# Side-chain edits in a minibinder against a glutaredoxin domain-containing protein

The binder covers a short helix and the adjoining loop on its target, a glutaredoxin domain-containing protein from Candidatus Methanollivieraceae. This surface mixes acidic, polar and nonpolar side chains. All structures and binding effects described here come from computation, and none has been measured in the laboratory.

Target sequence: MHKNRRFLAYGNQRFPTIKIFTLPVCPKCHLLMDKMEELGIKFEELTMTDPEPQTELLMNDIYTNVTPVLFLNGRYYTHRDLFDGEYVRENIIKLLEGREVK

Starting binder, 82 residues: SKLSNRPRKFIKAAKKNGVSAKSIKNFSNAAMDKGEDKFKRYSKMIKELEKIEKEVKKIPGAEKLLLKLRALKLLLKKKLNQ

In silico complex, binder last:
């Protein structure tokens, strides 16, 4: 699959922005962002110290103060969804690999 | 910069928590008037949210709705100052 696949997208519905919600001191935010950068994935970083990201999470019924929170493919993934110990969960890595830009 | 679908999500939560239909209609009319000047629209939305806040404070168990309401009000106030 990957060796012959080119990722092509048209229109805004095929490439929704990947967003990571962070705080200034957040070691696991760096683990996730480092993984996404390794995979060549563009994302928007939003700090929870601002009203826009706070309001977005609350309106989507995300009541966590623990970062990171990842918005990917229309869904919010919380810290518990993202990590197994100090490692990004394999299901998250597989979803991210589907969003690589080549 | 834009509100996205935050007002629509707030309306859904307000209905679920038993906010009066009149208050929901007034906020919805203010929020959905896309032809109105942005700052006038946001100011009207804030006024309607302040009325709804008084109602919500009297609803037992609506603490999460109050959080959403206050967060949306702060966001609108920030955008008015931009």
């Amino acid at each position: 699959m990957h060796k012959n696949r080119r990722f092509l997208a048209y229109g805004n519905q095929r490439f929704p922005t990947i967003k990571i919600f962070t705080l200034p001191v957040c070691p696991k935010c760096h683990l996730l962002m480092d993984k996404m950068e390794e995979l060549g994935i563009k994302f928007e970083e939003l700090t929870m110290t601002d009203p826009e990201p706070q309001t977005e999470l609350l309106m989507n019924d995300i009541y966590t103060n623990v970062t990171p929170v990842l918005f990917l493919n229309g869904r919010y993934y919380t810290h518990r969804d993202l990590f197994d110990g100090e490692y990004v969960r394999e299901n998250i890595i597989k979803l991210l690999e589907g969003r690589e830009v080549k | 910069s834009k509100l996205s679908n935050r007002p629509r999500k707030f309306i859904k939560a307000a209905k679920k928590n038993g906010v009066s239909a009149k208050s929901i209609k007034n906020f919805s009319n203010a929020a959905m008037d896309k032809g109105e000047d942005k700052f006038k629209r946001y100011s009207k939305m804030i006024k309607e949210l302040e009325k709804i806040e008084k109602e919500v404070k009297k609803i037992p168990g609506a603490e999460k709705l109050l959080l959403k309401l206050r967060a949306l009000k702060l966001l609108l106030k920030k955008k008015l100052n931009q």

The target helix presents Pro51, Glu52, Thr55, Glu56, Leu58, Met59 and Asn60, and the loop presents Asp61, Tyr63 and Asn65. The binder meets this surface with its helices 1 and 4. Every edit is to the binder, and each variant is built on the current lead, initially the starting design.

## Along binder helix 4

Compared with the current lead, the binder carrying K68Y shows a large predicted loss of affinity. Lys68 packs against the target's Leu58 and Met59, hydrogen-bonds to the Leu58 backbone and to Tyr63, and forms a salt bridge with Asp61. Tyrosine lacks the charge and flexibility that probably allow this, and the variant has no reliable bound pose.

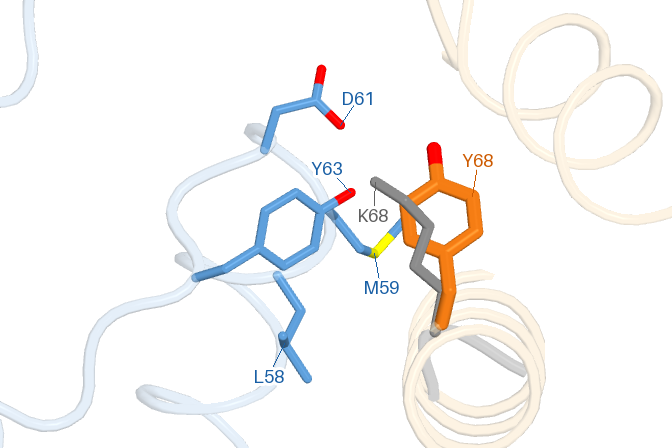
K68Y beside target Leu58, Met59, Asp61 and Tyr63, with the old side chain gray, the new one orange and target residues blue. Only one of the repeated predictions is pictured each time, with dashes for its possible hydrogen bonds; the description keeps to bonds found in a majority of the models.

On this prediction, K79Y makes binding stronger. Lys79 only grazes the target's Glu52, whereas tyrosine lies against it and forms a hydrogen bond. These contacts seem to outweigh the loss of a salt bridge between binder Arg6 and target Glu56. The variant becomes the current lead.

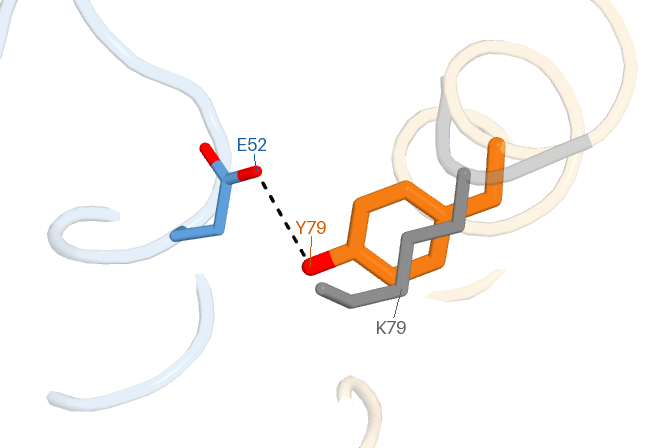
K79Y next to target Glu52.

After L67A, K68L and L72I, the binder is expected to hold the target far more loosely than the current lead does. No dependable pose emerges. Leu67 only brushes the target's Leu58 and Tyr63, and Leu72 rests on Met59. Leucine at 68 cannot make lysine's polar bonds, a plausible cause, though the edits are not separated.

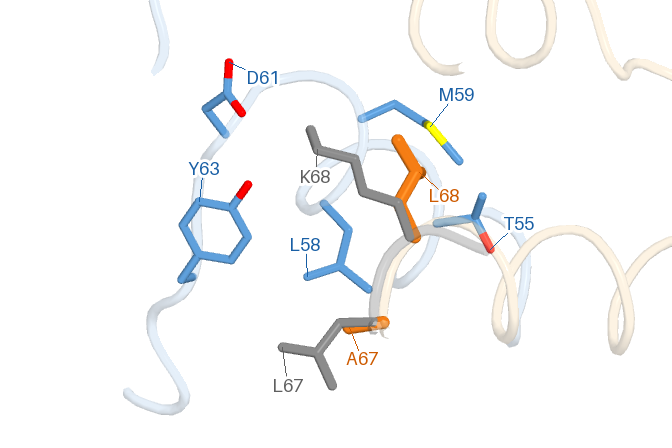
K68L and L67A, laid onto the earlier design's pose, near target Leu58, Met59, Asp61 and Tyr63.

## Binder helices 1 and 3 and the loop-facing side

Computed against the current lead, R6K, K16E and L67R together are positive for binding. In helix 1, Lys6 keeps arginine's packing on the target's Thr55, Glu56 and Met59 but drops its hydrogen bond to the Glu52 backbone. Position 16 has no lasting target contact either way. The longer Arg67 now packs against target Tyr63, which may explain the gain, although no variant isolates it. All three edits are carried forward.

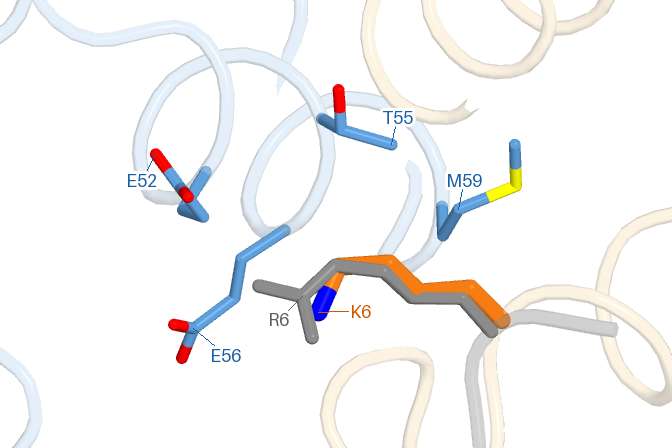
R6K beside target Glu52, Thr55, Glu56 and Met59.

With S43P, binding is expected to stay about level with the current lead. Proline often disturbs helices, but neither residue at this helix 3 position engages the target steadily. The lead keeps its serine.

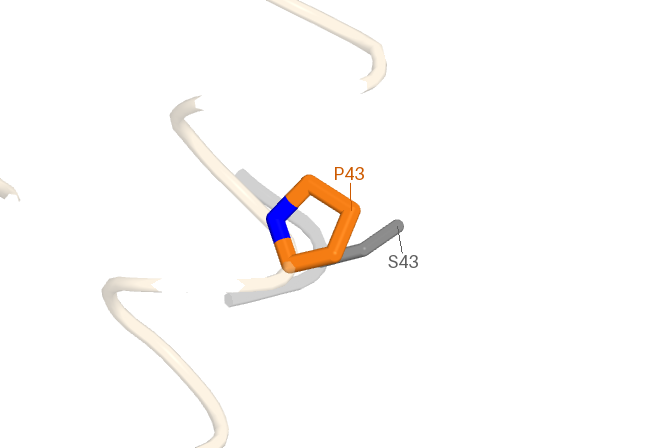
S43P, with no target residue close enough to be drawn.

Relative to the current lead, the binder carrying F10L, K68S and L72I shows a steep drop in predicted affinity. Its placement on the target becomes uncertain. All three original residues pack on target Met59, and serine is probably too short to replace lysine's bonds to the loop. The share of each edit is unknown.

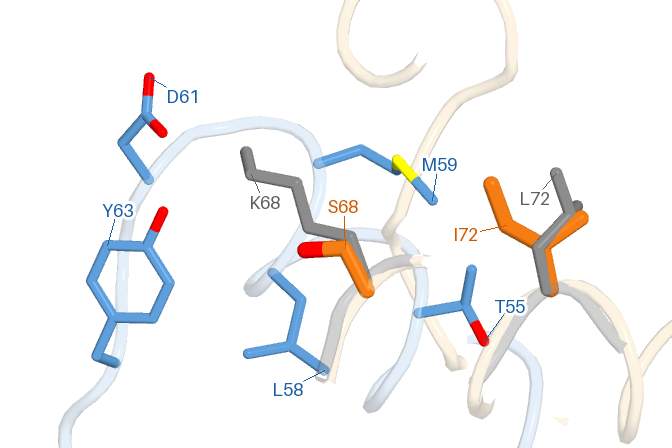
K68S and L72I, laid onto the earlier design's pose, near target Leu58, Met59, Asp61 and Tyr63.

## The middle of the target helix

The prediction is that A71E makes binding much weaker. Ala71, in helix 4, sits directly against the target's Thr55, and with glutamate no credible pose is found. The likely reason is that this close approach leaves little room for a long, charged side chain.

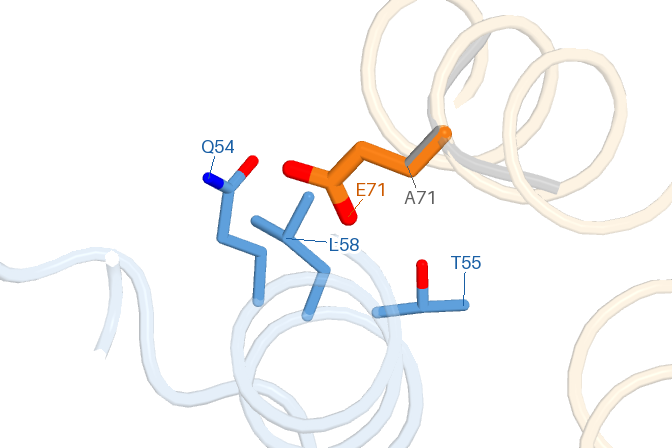
A71E, laid onto the earlier design's pose, facing target Gln54, Thr55 and Leu58.

After F10V and A71D, the modelled grip on the target is much looser than the current lead's. No settled pose results. Valine shortens a side chain that rests on target Met59, while aspartate brings charge up against Thr55. The latter resembles A71E, but either edit could contribute.

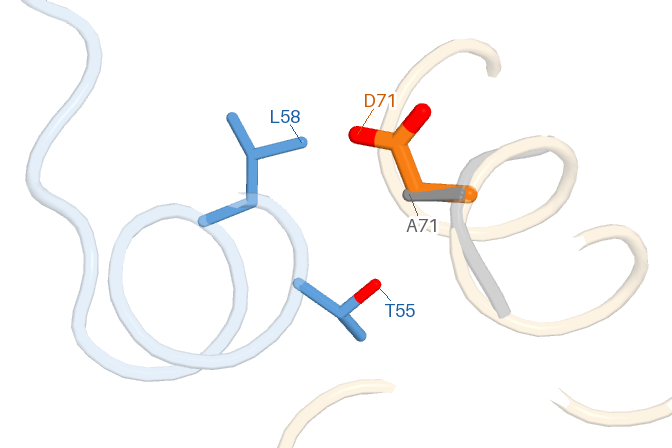
A71D, laid onto the earlier design's pose, facing target Thr55 and Leu58.

Set against the current lead, K6S, K9E and Y79R are computed to be strongly negative for binding. The variant cannot be placed with confidence. Serine offers little of Lys6's packing surface, and arginine replaces the ring that lies on target Glu52. Lys9 packs on the target's Met59 and Asn60 and hydrogen-bonds to the latter; glutamate there brings negative charge toward an already acidic surface. Any of these could matter.

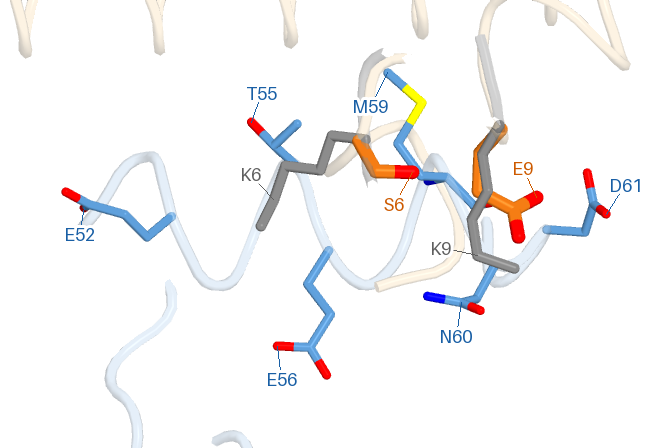
K6S and K9E, laid onto the earlier design's pose, along target Thr55, Glu56, Met59 and Asn60.

Once A71V is introduced, binding is expected to fall well below that of the current lead. Valine keeps the contact with target Thr55 and adds one with Leu58, but binder Lys68 loses its hydrogen bond to the Leu58 backbone. The branched side chain may wedge the helices apart, so an added contact need not mean a better fit.

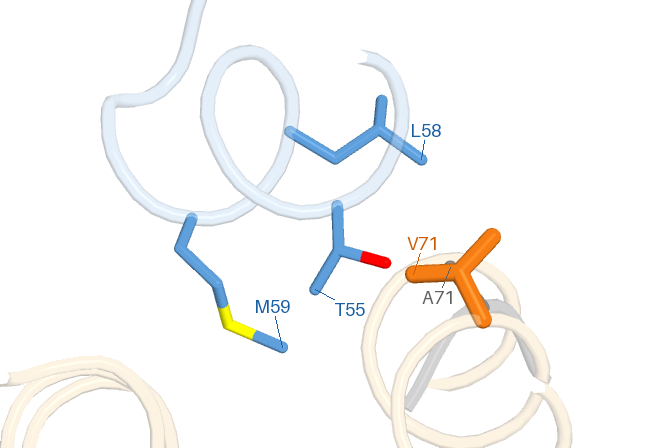
A71V against target Thr55, Leu58 and Met59.

## The edges of the patch

In comparison with the current lead, the binder carrying R67F and Y79N shows much lower predicted affinity. Phe67 gives up arginine's packing on target Tyr63 and only skims Leu58, while the short Asn79 makes no steady contact with Glu52. Binder Lys68 also loses its bond to the Leu58 backbone, and Lys78 its salt bridge with Glu52. Helix 4 appears to loosen at both ends of the patch.

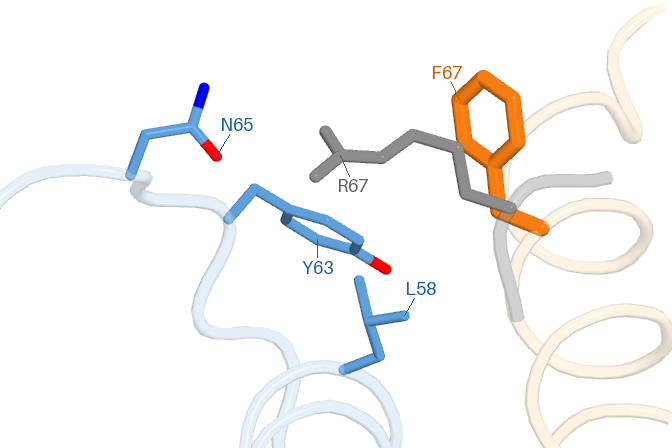
R67F near target Leu58, Tyr63 and Asn65.

On this prediction, K9T and K78N make binding far weaker. Thr9 still touches target Met59 but no longer reaches Asn60. Lys78 packs on the target's Pro51 and Glu52 and pairs with the latter's charge, whereas asparagine merely grazes Pro51. Binder Lys68's bond to the Leu58 backbone and Tyr79's packing on Glu52 also disappear. Shorter, neutral side chains seem to suit this pair of positions poorly.

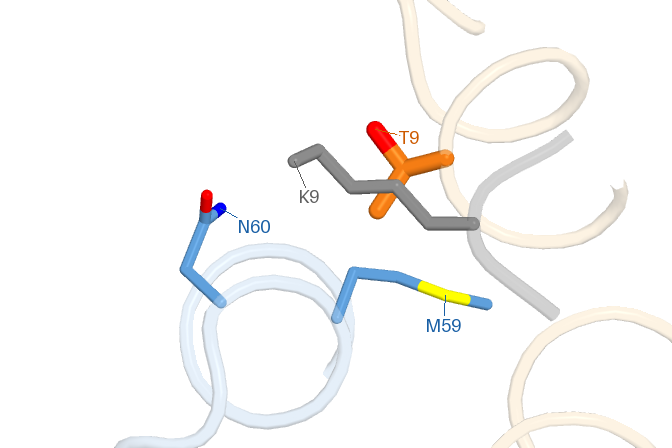
K9T beside target Met59 and Asn60.

After K6Y and R41Q, the binder is predicted to hold the target more tightly than the current lead does. Tyr6 covers the same target residues as lysine, Thr55, Glu56 and Met59, perhaps more snugly with its broad ring. Position 41, in helix 3, has no stable target contact before or after. Binder Arg67 gains packing on Leu58, while Lys9 stops packing on Asn60 and Phe10 on Met59. These mixed changes do not clearly explain the gain. Both edits join the current lead.

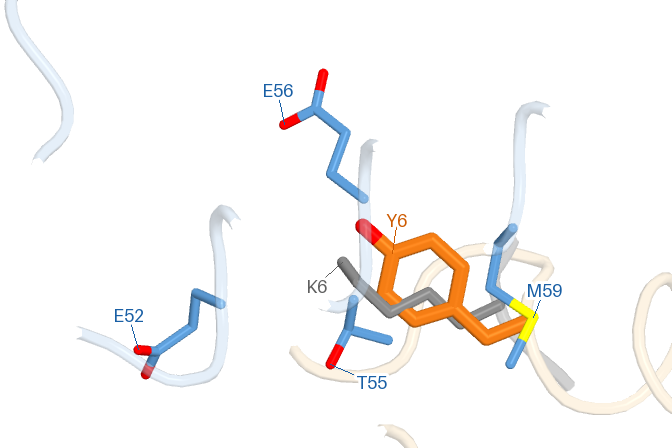
K6Y over target Glu52, Thr55, Glu56 and Met59.

## Helix 4 opposite target Pro51, Thr55 and Tyr63

For K64E, A71E and L74E together, the computed outcome against the current lead is strongly negative for binding. No trustworthy pose remains. The original residues pack on the target's Tyr63, Thr55 and Pro51, respectively. Added acids probably suit this acidic surface badly, but A71E alone was similarly damaging, so little follows about the other two.

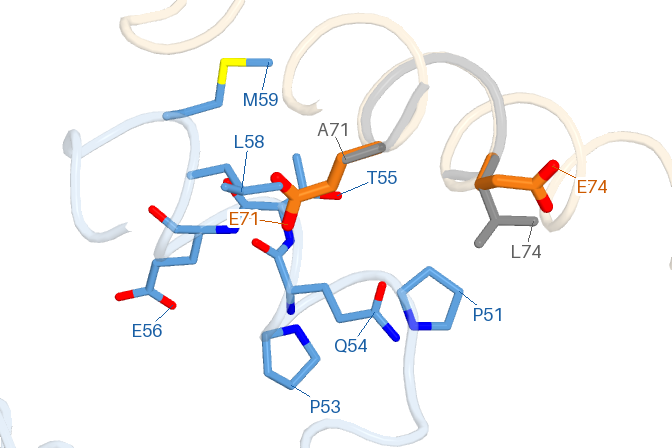
A71E and L74E, laid onto the earlier design's pose, near target Pro51, Gln54, Thr55 and Leu58.

With K64E and A71G, binding is expected to decrease sharply relative to the current lead. Glu64 still packs on target Tyr63. Gly71 keeps the backbone hydrogen bond to Thr55 but loses alanine's packing. The missing methyl group, glycine's weak helix preference or the charge reversal could each be responsible.

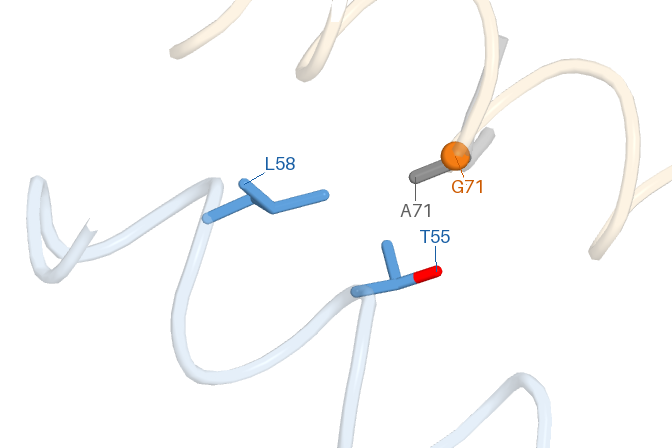
A71G opposite target Thr55 and Leu58.

Compared with the current lead, the binder carrying A71P and L74R shows a large loss of modelled affinity. Its bound pose is unresolved. Proline may distort helix 4 just where its backbone bonds to target Thr55, and arginine replaces a nonpolar contact with Pro51. Their effects cannot be told apart.

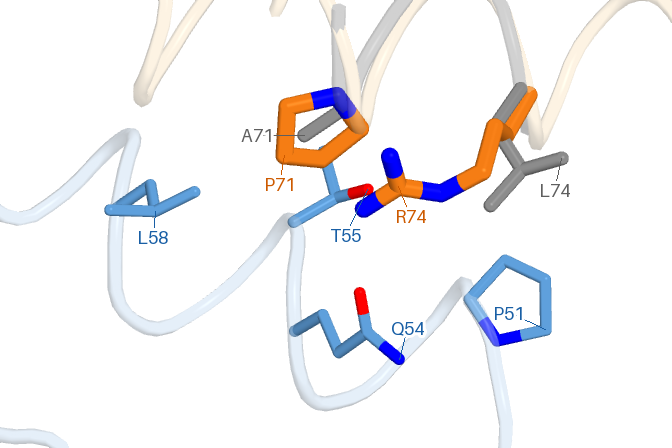
A71P and L74R, laid onto the earlier design's pose, near target Pro51, Gln54, Thr55 and Leu58.

## The complete interface

The best design overall is the lead obtained with K6Y and R41Q. It differs from the start by R6Y, K16E, R41Q, L67R and K79Y, and is predicted to bind far better, with a confidently modelled interface.

Final binder: SKLSNYPRKFIKAAKENGVSAKSIKNFSNAAMDKGEDKFKQYSKMIKELEKIEKEVKKIPGAEKLLRKLRALKLLLKKYLNQ

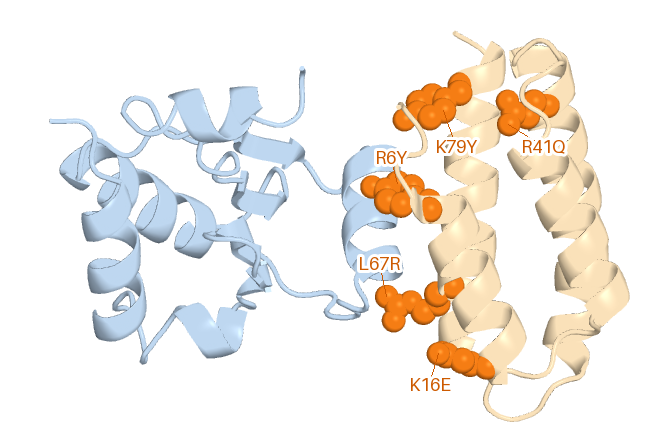
The whole final complex, with the target pale blue, the binder pale orange and side chains that differ from the start as orange spheres.

The predictions favor a binder that lays helix 4 closely along the target helix, with alanine at 71 against Thr55 and leucines at 72, 74 and 75 covering Met59, Pro51 and Glu52. Toward the target loop, they favor long, basic side chains. Binder Lys68 bonds to Asp61 and the Leu58 backbone, Lys64 packs on Tyr63, and Arg67, in the final model, hydrogen-bonds to Asn65 and the Tyr63 backbone.

At the other end, binder Lys78 supplies a salt bridge to target Glu52, and Tyr79 a ring to lie against it. In helix 1, the favored design has tyrosine at 6 over the target's Thr55, Glu56 and Met59, with Lys9 also on Met59.

The predictions argue most directly against replacing binder Lys68 or putting a larger side chain at 71. With less certainty, because the edits came in groups, they also disfavor glycine or proline at 71, new acids facing the target, and shorter side chains at 6, 9, 10, 78 and 79.